The target is a bacterial protein, or one domain of it, annotated as a polyketide cyclase/dehydrase. Its site is a helix and adjoining loop rich in hydrophobic and basic side chains, with a second loop nearby.

Target sequence: MKFENSVIINQPVHNVFDFVTNLNNNTKWQTDILELAMTSEGRFGPGSTYRCVNRFMGQRIETEGVITDYVPDQTCSFRITSGTMTGESNFFFEAVGGATKFTTTANLDLRYFKMGKIFVKRKIYKQLKNDMLQLKKILENGKNTLLRFDGI

Starting binder, a 91-residue helical minibinder: MDKTQEKLKKIFEKVFASDKVDFFDDAEFFNEIKSLTKEEYKELYKWAKKILKKLKKEVKKNPSKKLLKRLKKVKKFYEMAEEDLLENALN

Here is the predicted structure of the unmutated complex.
Amino acid sequence: MKFENSVIINQPVHNVFDFVTNLNNNTKWQTDILELAMTSEGRFGPGSTYRCVNRFMGQRIETEGVITDYVPDQTCSFRITSGTMTGESNFFFEAVGGATKFTTTANLDLRYFKMGKIFVKRKIYKQLKNDMLQLKKILENGKNTLLRFDGI
Amino acid sequence: MDKTQEKLKKIFEKVFASDKVDFFDDAEFFNEIKSLTKEEYKELYKWAKKILKKLKKEVKKNPSKKLLKRLKKVKKFYEMAEEDLLENALN
Repeated sequence: MKFENSVIINQPVHNVFDFVTNLNNNTKWQTDILELAMTSEGRFGPGSTYRCVNRFMGQRIETEGVITDYVPDQTCSFRITSGTMTGESNFFFEAVGGATKFTTTANLDLRYFKMGKIFVKRKIYKQLKNDMLQLKKILENGKNTLLRFDGI
Repeated sequence: MDKTQEKLKKIFEKVFASDKVDFFDDAEFFNEIKSLTKEEYKELYKWAKKILKKLKKEVKKNPSKKLLKRLKKVKKFYEMAEEDLLENALN
């Protein structure tokens, strides 16, 4: 089951990429994430593993994943390798003038749900939309807008 | 059969008690839907269709803000259940 969402964030692409790809920040904007931590050692990049705990529809869900692609200021991709919802997810970052188009895509396996997949799909879309609006709000805080004031 | 009808009644009692059009974001409601067999889910869909017909007639006779909200909520549930059944038929 495929998902795609985009938002325009009035920040340079580097700022958006650094914030989104720092695992310490995810609980700030992905409001259903309770815990997210790297489980591998070494630098964050392809092959890094992580553990994620979500609250989804009143249930505590634990997933594991691996980073599959990491291109600074362009892409961060991951595969969800265990849990009730497995699949692939991609973050894309595109400079649009002085702003960023942040795009999320996912292809999730919902076979765990015999019936009710459409209800799960709608909840996931709603959560993604809310998370992207929260991200935009955080990054477009007045301090960041003033710091982007050109030139001087 | 009787147990199936009790499950369906319980699900719809929650639908009608909620003031929100988007009641199916509720965890308790989702857990009820998740627990259904394919056949029970088909019965829920058929029952939702019957209720939707009754609500449409009632709205025509005596429109009210409360009744319009109820109609919209049942219609949305019916449409989502139909989509879910079609998707499961295609595998």

Residues 1, 56–59 and 113–126 named below are the target's, and all others are the binder's. Every structure and outcome here is a computational prediction, not an assay result. Each design is compared with the baseline, the best design so far, which is initially the starting binder.

## Design 1

What does F29D+E83Q do in helices 2 and 4? Computed binding goes down. F29 rests on the target's F119 and E83 on I118, but the edited binder has no reliable placement. Aspartate is plausibly a poor partner for an aromatic ring, though the edits cannot be separated.

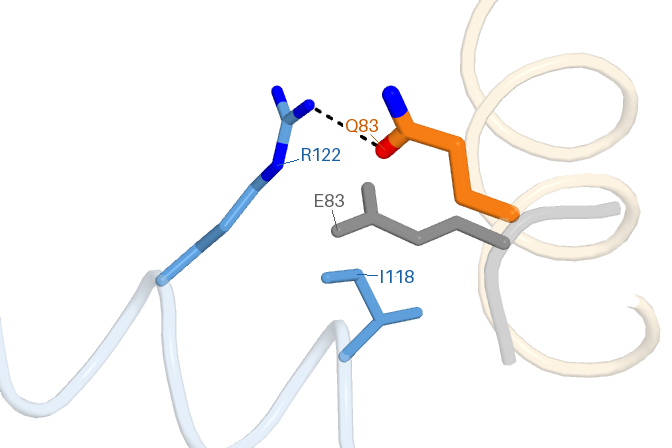
E83Q near I118 and R122, with the old side chain gray, the new one orange and target residues blue. Only one of the repeated predictions is pictured each time, with dashes for its possible hydrogen bonds; the text goes by what most predictions agree on, which may be fewer bonds.

## Design 2

How does F24L+E83R+D84R+E87L fare? It is expected to be a much weaker binder, and its position is uncertain. D84 hydrogen-bonds to the backbone of G116, K117 and I118, where the target's helix begins. Carboxylates suit the exposed NH groups at a helix's start, whereas arginine cannot accept their hydrogen bonds and brings positive charge to a basic site.

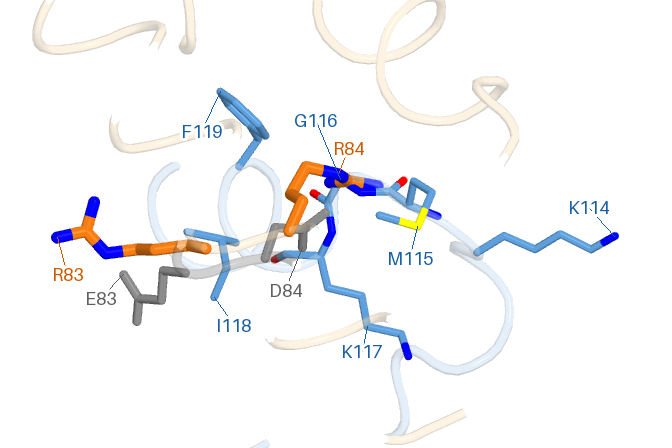
D84R+E83R beside target residues K114 to F119, laid onto the baseline's pose.

## Design 3

What about I33A+Y41F, in helices 2 and 3? This design is far less likely to bind, by the model, and finds no settled arrangement. I33 only grazes G116 and F119, while Y41 lies against M115 and F119. Shrinking I33 might leave a cavity, but the contacts do not establish a cause.

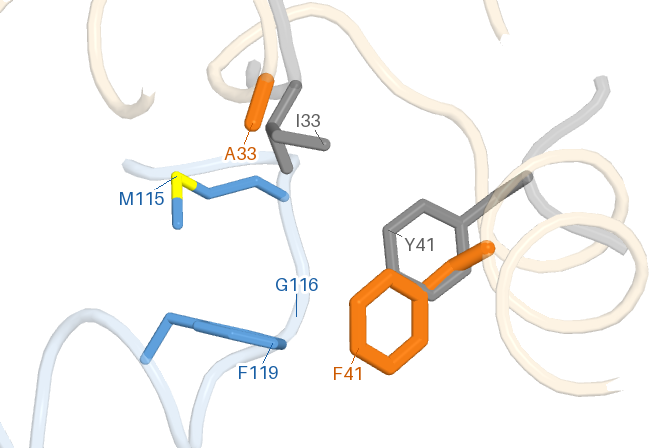
Y41F+I33A with the target's M115, G116 and F119.

## Design 4

Does F29Y+F77Y+D84L+N88M help? It is computed to be strongly unfavorable, with no dependable docking. Both phenylalanines touch F119, so the tyrosines may bring hydroxyls into an oily patch. Leucine also cannot make D84's hydrogen bonds.

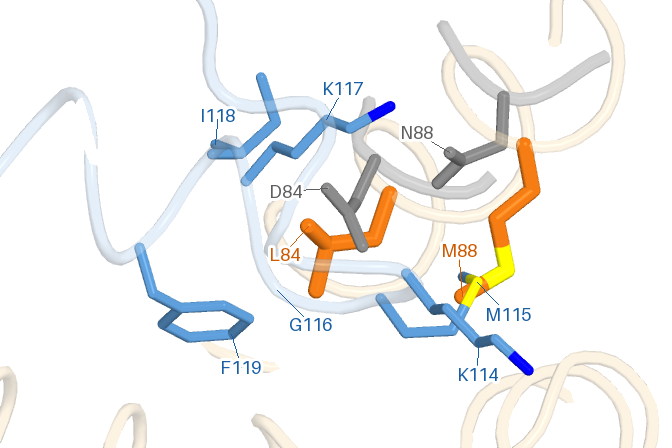
D84L+N88M, overlaid on the baseline's pose beside the target's K114 to F119.

## Design 5

What follows from F30I+L85K? Computed binding drops sharply, leaving the placement in doubt. F30 contacts M57, F113 and V120, and L85 brushes M115. Isoleucine stays hydrophobic, whereas lysine adds a charge near that methionine, but this pair alone cannot assign the loss.

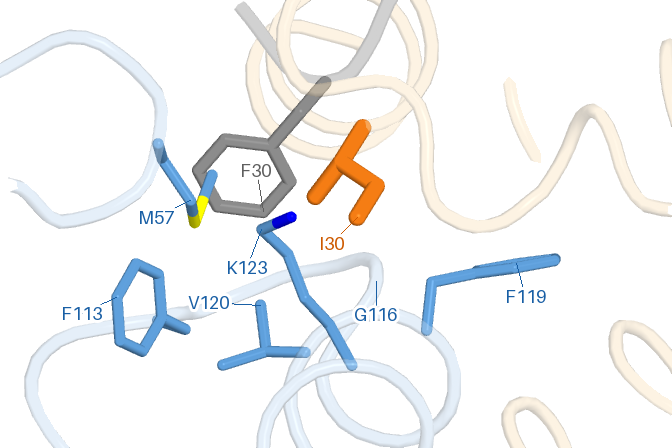
F30I among the target's M57, F113, F119 and V120.

## Design 6

How does A27M+Y41R+L85T+E87S compare? A much weaker binder is expected, and the model cannot position it with confidence. A27 sits against M57, where methionine may be crowded. Arginine also puts a charge where Y41's ring covers M115 and F119.

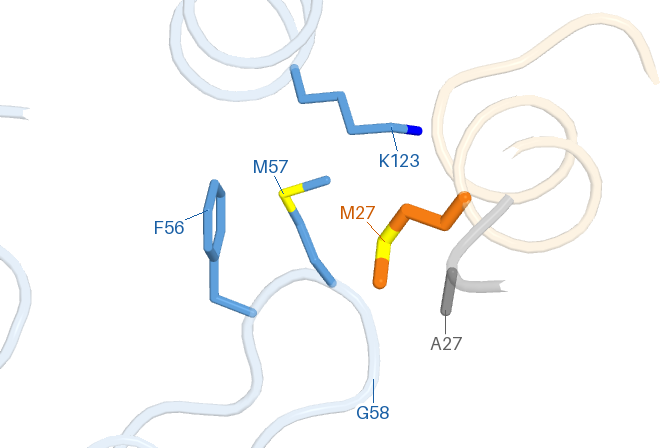
A27M by the target's F56, M57 and G58.

## Design 7

What does D22N+F30Y+M80Q+D84M bring? By the model, binding becomes far less likely, and no clear pose emerges. The edits remove the charge that pairs D22 with K126 and the carboxylate of D84. They also make two hydrophobic contacts more polar, including M80's with I118 and F119. Any of these could contribute.

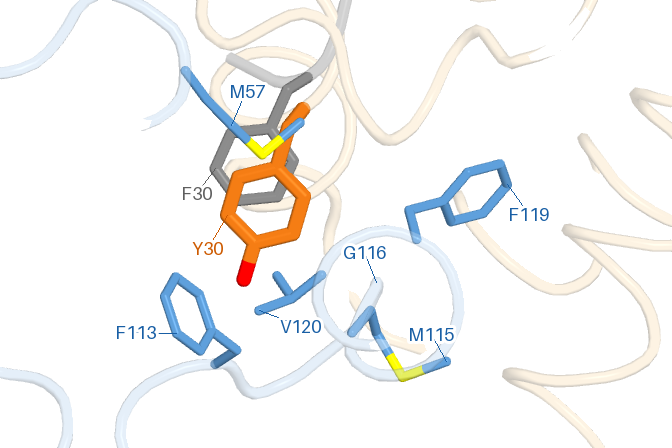
F30Y near M57, F113 and V120, superposed on the baseline's pose.

## Design 8

Is A27W+D84N+L85Y an improvement? It is computed to be unfavorable, and its docking is uncertain. Asparagine keeps D84's shape but should hold the backbone NH groups less firmly without the charge. The large new rings near M57 and M115 may also be hard to fit.

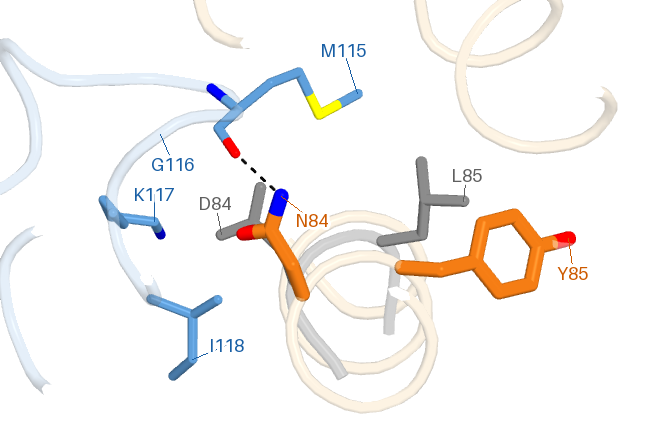
D84N+L85Y alongside the target's M115 to I118.

## Design 9

What happens with F29Y+F77L? Computed binding falls, and no trustworthy complex results. Both original rings meet F119. One gains a hydroxyl and the other becomes a smaller aliphatic group, which could loosen the fit around it.

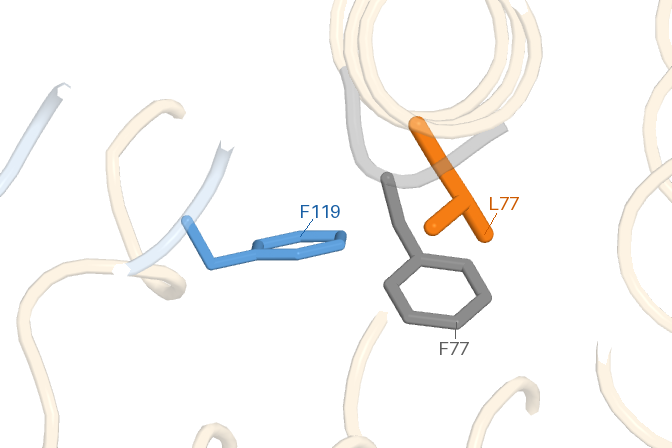
F77L next to the target's F119.

## Design 10

Where does F29L+L36M+D84K lead? The binder is expected to be far weaker, with its placement unresolved. F29 touches F119 and L36 skims M115, and both replacements stay hydrophobic. Lysine at 84 is the likelier culprit, since it cannot accept backbone hydrogen bonds.

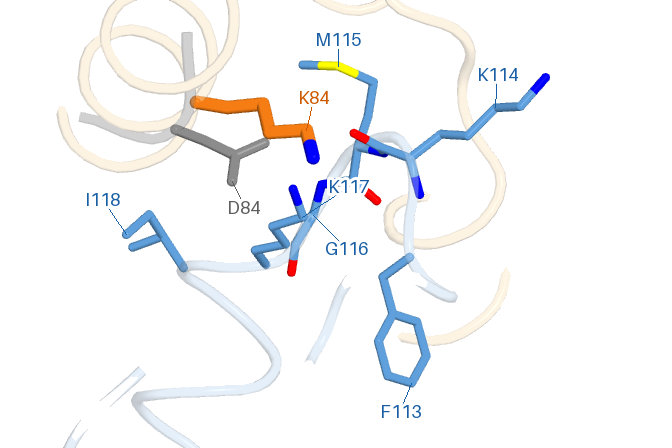
D84K facing target residues F113 to I118, laid onto the baseline's pose.

## Design 11

What does F30I+K34T do in helix 2? Computed binding goes up, and this becomes the baseline. I30 keeps M57 and trades F113 and V120 for F119 and K123. T34 settles against F113 and G116, where lysine made only glancing contact with the target. D25 gains a backbone hydrogen bond with K123, and N31 bonds to M57's backbone.

The shorter side chains may let the helix seat more closely. Since design 5 also contains F30I, that edit's effect appears to depend on its partners.

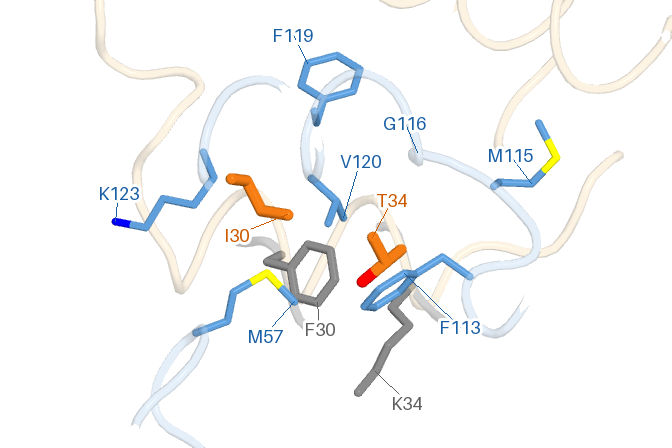
F30I+K34T with M57, F113, G116, F119 and K123.

## Design 12

How does T37Y+D84I fare? It is much less likely to bind, by the model, and has no convincing pose. Tyrosine adds bulk at a loop position that just reaches M115. Isoleucine forfeits D84's hydrogen bonds, again suggesting that hydrophobic contact cannot replace them.

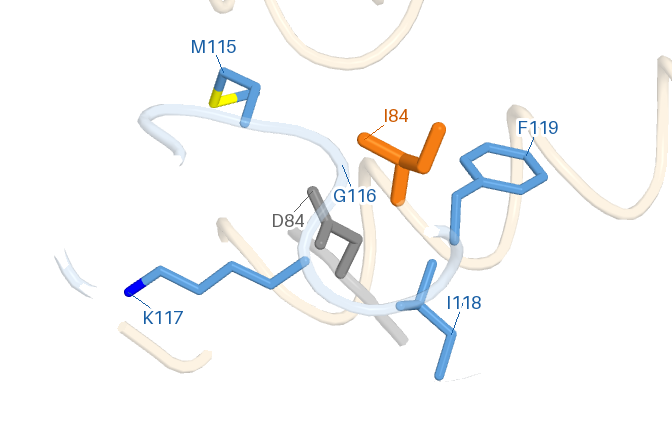
D84I beside the target's M115 to F119.

## Design 13

What comes of M80Y+A81K, in helix 4? The design is expected to be a weaker binder. Y80 keeps I118 and F119 and hydrogen-bonds to R122, while K81 loses alanine's light touch on F119. E87 gains a salt bridge with K121, but N88 no longer lies against M115. The new polar contacts may not repay a disturbed fit.

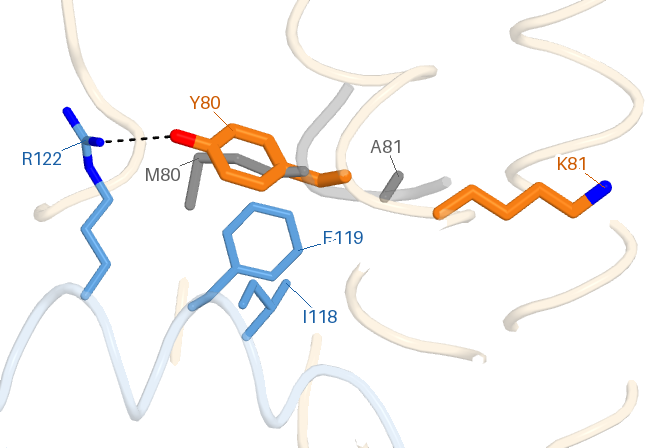
M80Y+A81K near I118, F119 and R122.

## Design 14

Does F29M+I30Y+F77W+N88E help? It is computed to be unfavorable. Y30 and W77 keep their predecessors' partners, and E88 turns a hydrogen bond with K117 into a salt bridge. However, M29 loses F119, and D25 loses its backbone bond with K123 and its packing against K126. The bulkier rings may displace this side of the binder.

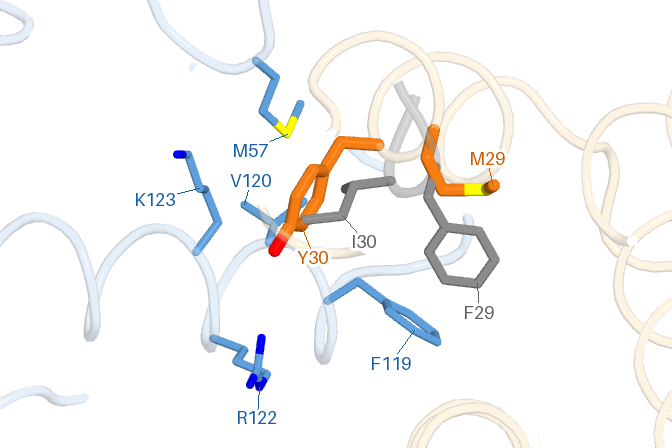
I30Y+F29M with M57, F119 and K123.

## Design 15

What about E28D+I33L+Y41F+N88F? This design is more likely to bind, by the model, and is the new baseline. L33 still meets F119, F41 still meets M115, and position 28 has no lasting target contact. F88 gives up the hydrogen bond to K117 but stays on M115, which L85 now joins.

A more hydrophobic surround for this methionine plausibly helps, though no edit is isolated. Y41F, also present in design 3, is evidently acceptable here.

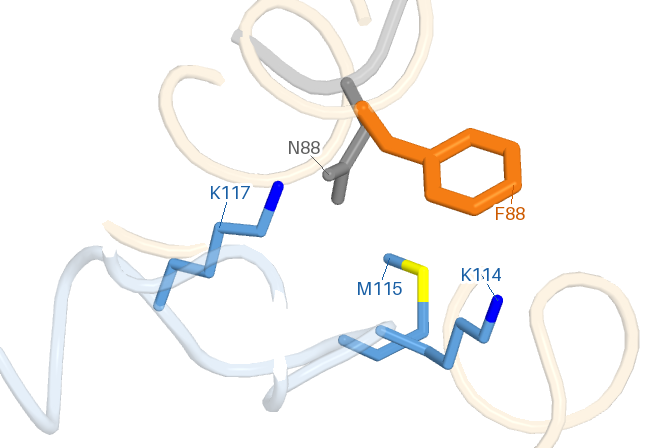
N88F by the target's K114, M115 and K117.

## Design 16

What does K20R+E87Y change? Computed binding goes down steeply. Neither lysine nor arginine at loop position 20 holds the target, and Y87 keeps M1 while adding K117. The contacts do not explain the drop, though losing an acid near a basic surface may matter.

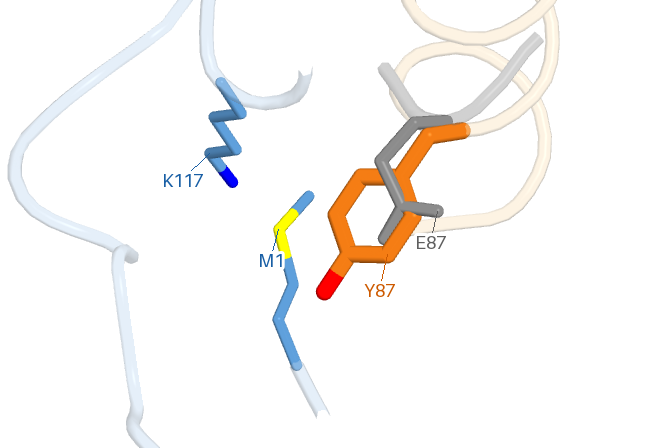
E87Y with the target's M1 and K117.

## Design 17

How does F23I+K73R+K76L compare? It is expected to be a stronger binder and takes over as the baseline. Positions 23 and 73 stay off the interface. K76 puts a positive charge close to R122, whereas L76 only grazes it, so relief of repulsion is a reasonable inference. Meanwhile, D25 moves its salt bridge from K126 to K123, and F29 loses F119.

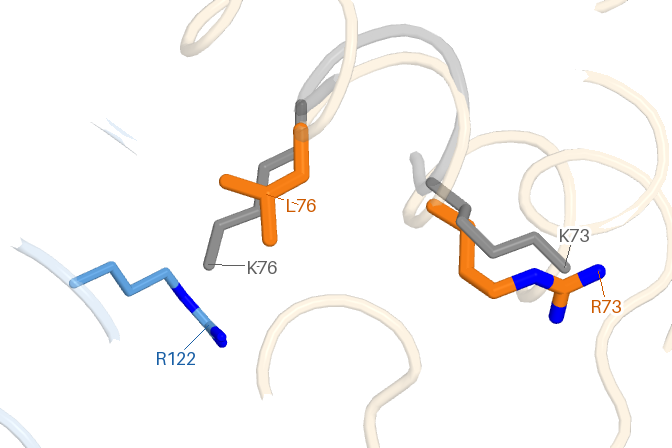
K76L+K73R and the target's R122.

## Design 18

What results from F24I+I30F+L33I+F88Q? It is computed to be highly unfavorable. I24 leaves F119 for R122, F30 lacks I30's contacts with V120 and K123, and I33 keeps F119. Q88 stays on M115 and bonds to K114's backbone. D25 regains its salt bridge with K126 but loses its backbone bond with K123, while N31's packing on M57 and T34's on G116 disappear. The restored ring at 30 may unseat helix 2, though the edits are not separable.

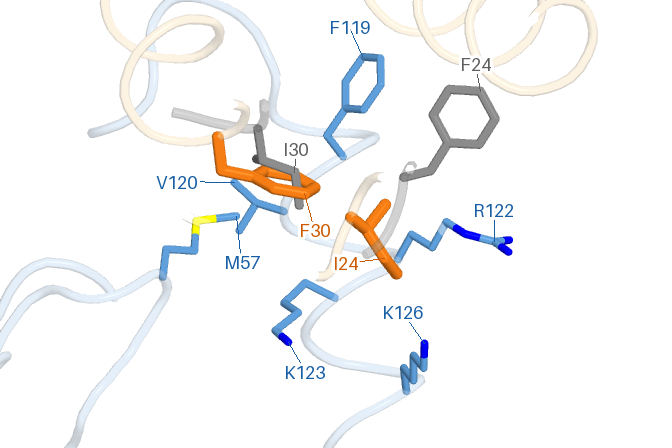
I30F+F24I near M57, F119, V120, R122 and K123.

## What the target wants

The best design is design 17, which carries F23I+E28D+F30I+I33L+K34T+Y41F+K73R+K76L+N88F. It is expected to be a much stronger binder than the start, and its interface is modelled with confidence.

Its sequence: MDKTQEKLKKIFEKVFASDKVDIFDDADFINELTSLTKEEFKELYKWAKKILKKLKKEVKKNPSKKLLKRLKRVKLFYEMAEEDLLEFALN

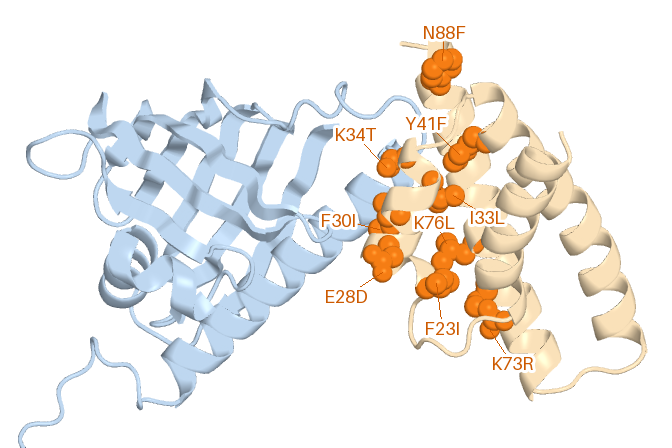
The final complex, with the target pale blue, the binder pale orange and side chains that differ from the start as orange spheres.

The predictions favor hydrophobic cover for two target residues. F119 is enclosed by the binder's F24, I30, L33, F41, F77 and M80, and M115 by F41, L85, F88 and the chain of K38. Compact side chains at 27, 30 and 34 suit the surface formed by M57, F113 and G116, with N31 bonding to M57's backbone.

They also favor aspartate at 84, against the backbone of G116 to I118. Every design replacing it loses a reliable pose, although each carries other edits too. Acids at 22 and 25 pair with R122, K123 and K126, and a neutral residue at 76 appears to suit R122.

The predictions argue against replacing D84, placing positive charge near the basic helix, and adding charge or excess bulk around F119. Extra salt bridges or hydrogen bonds do not by themselves raise computed binding.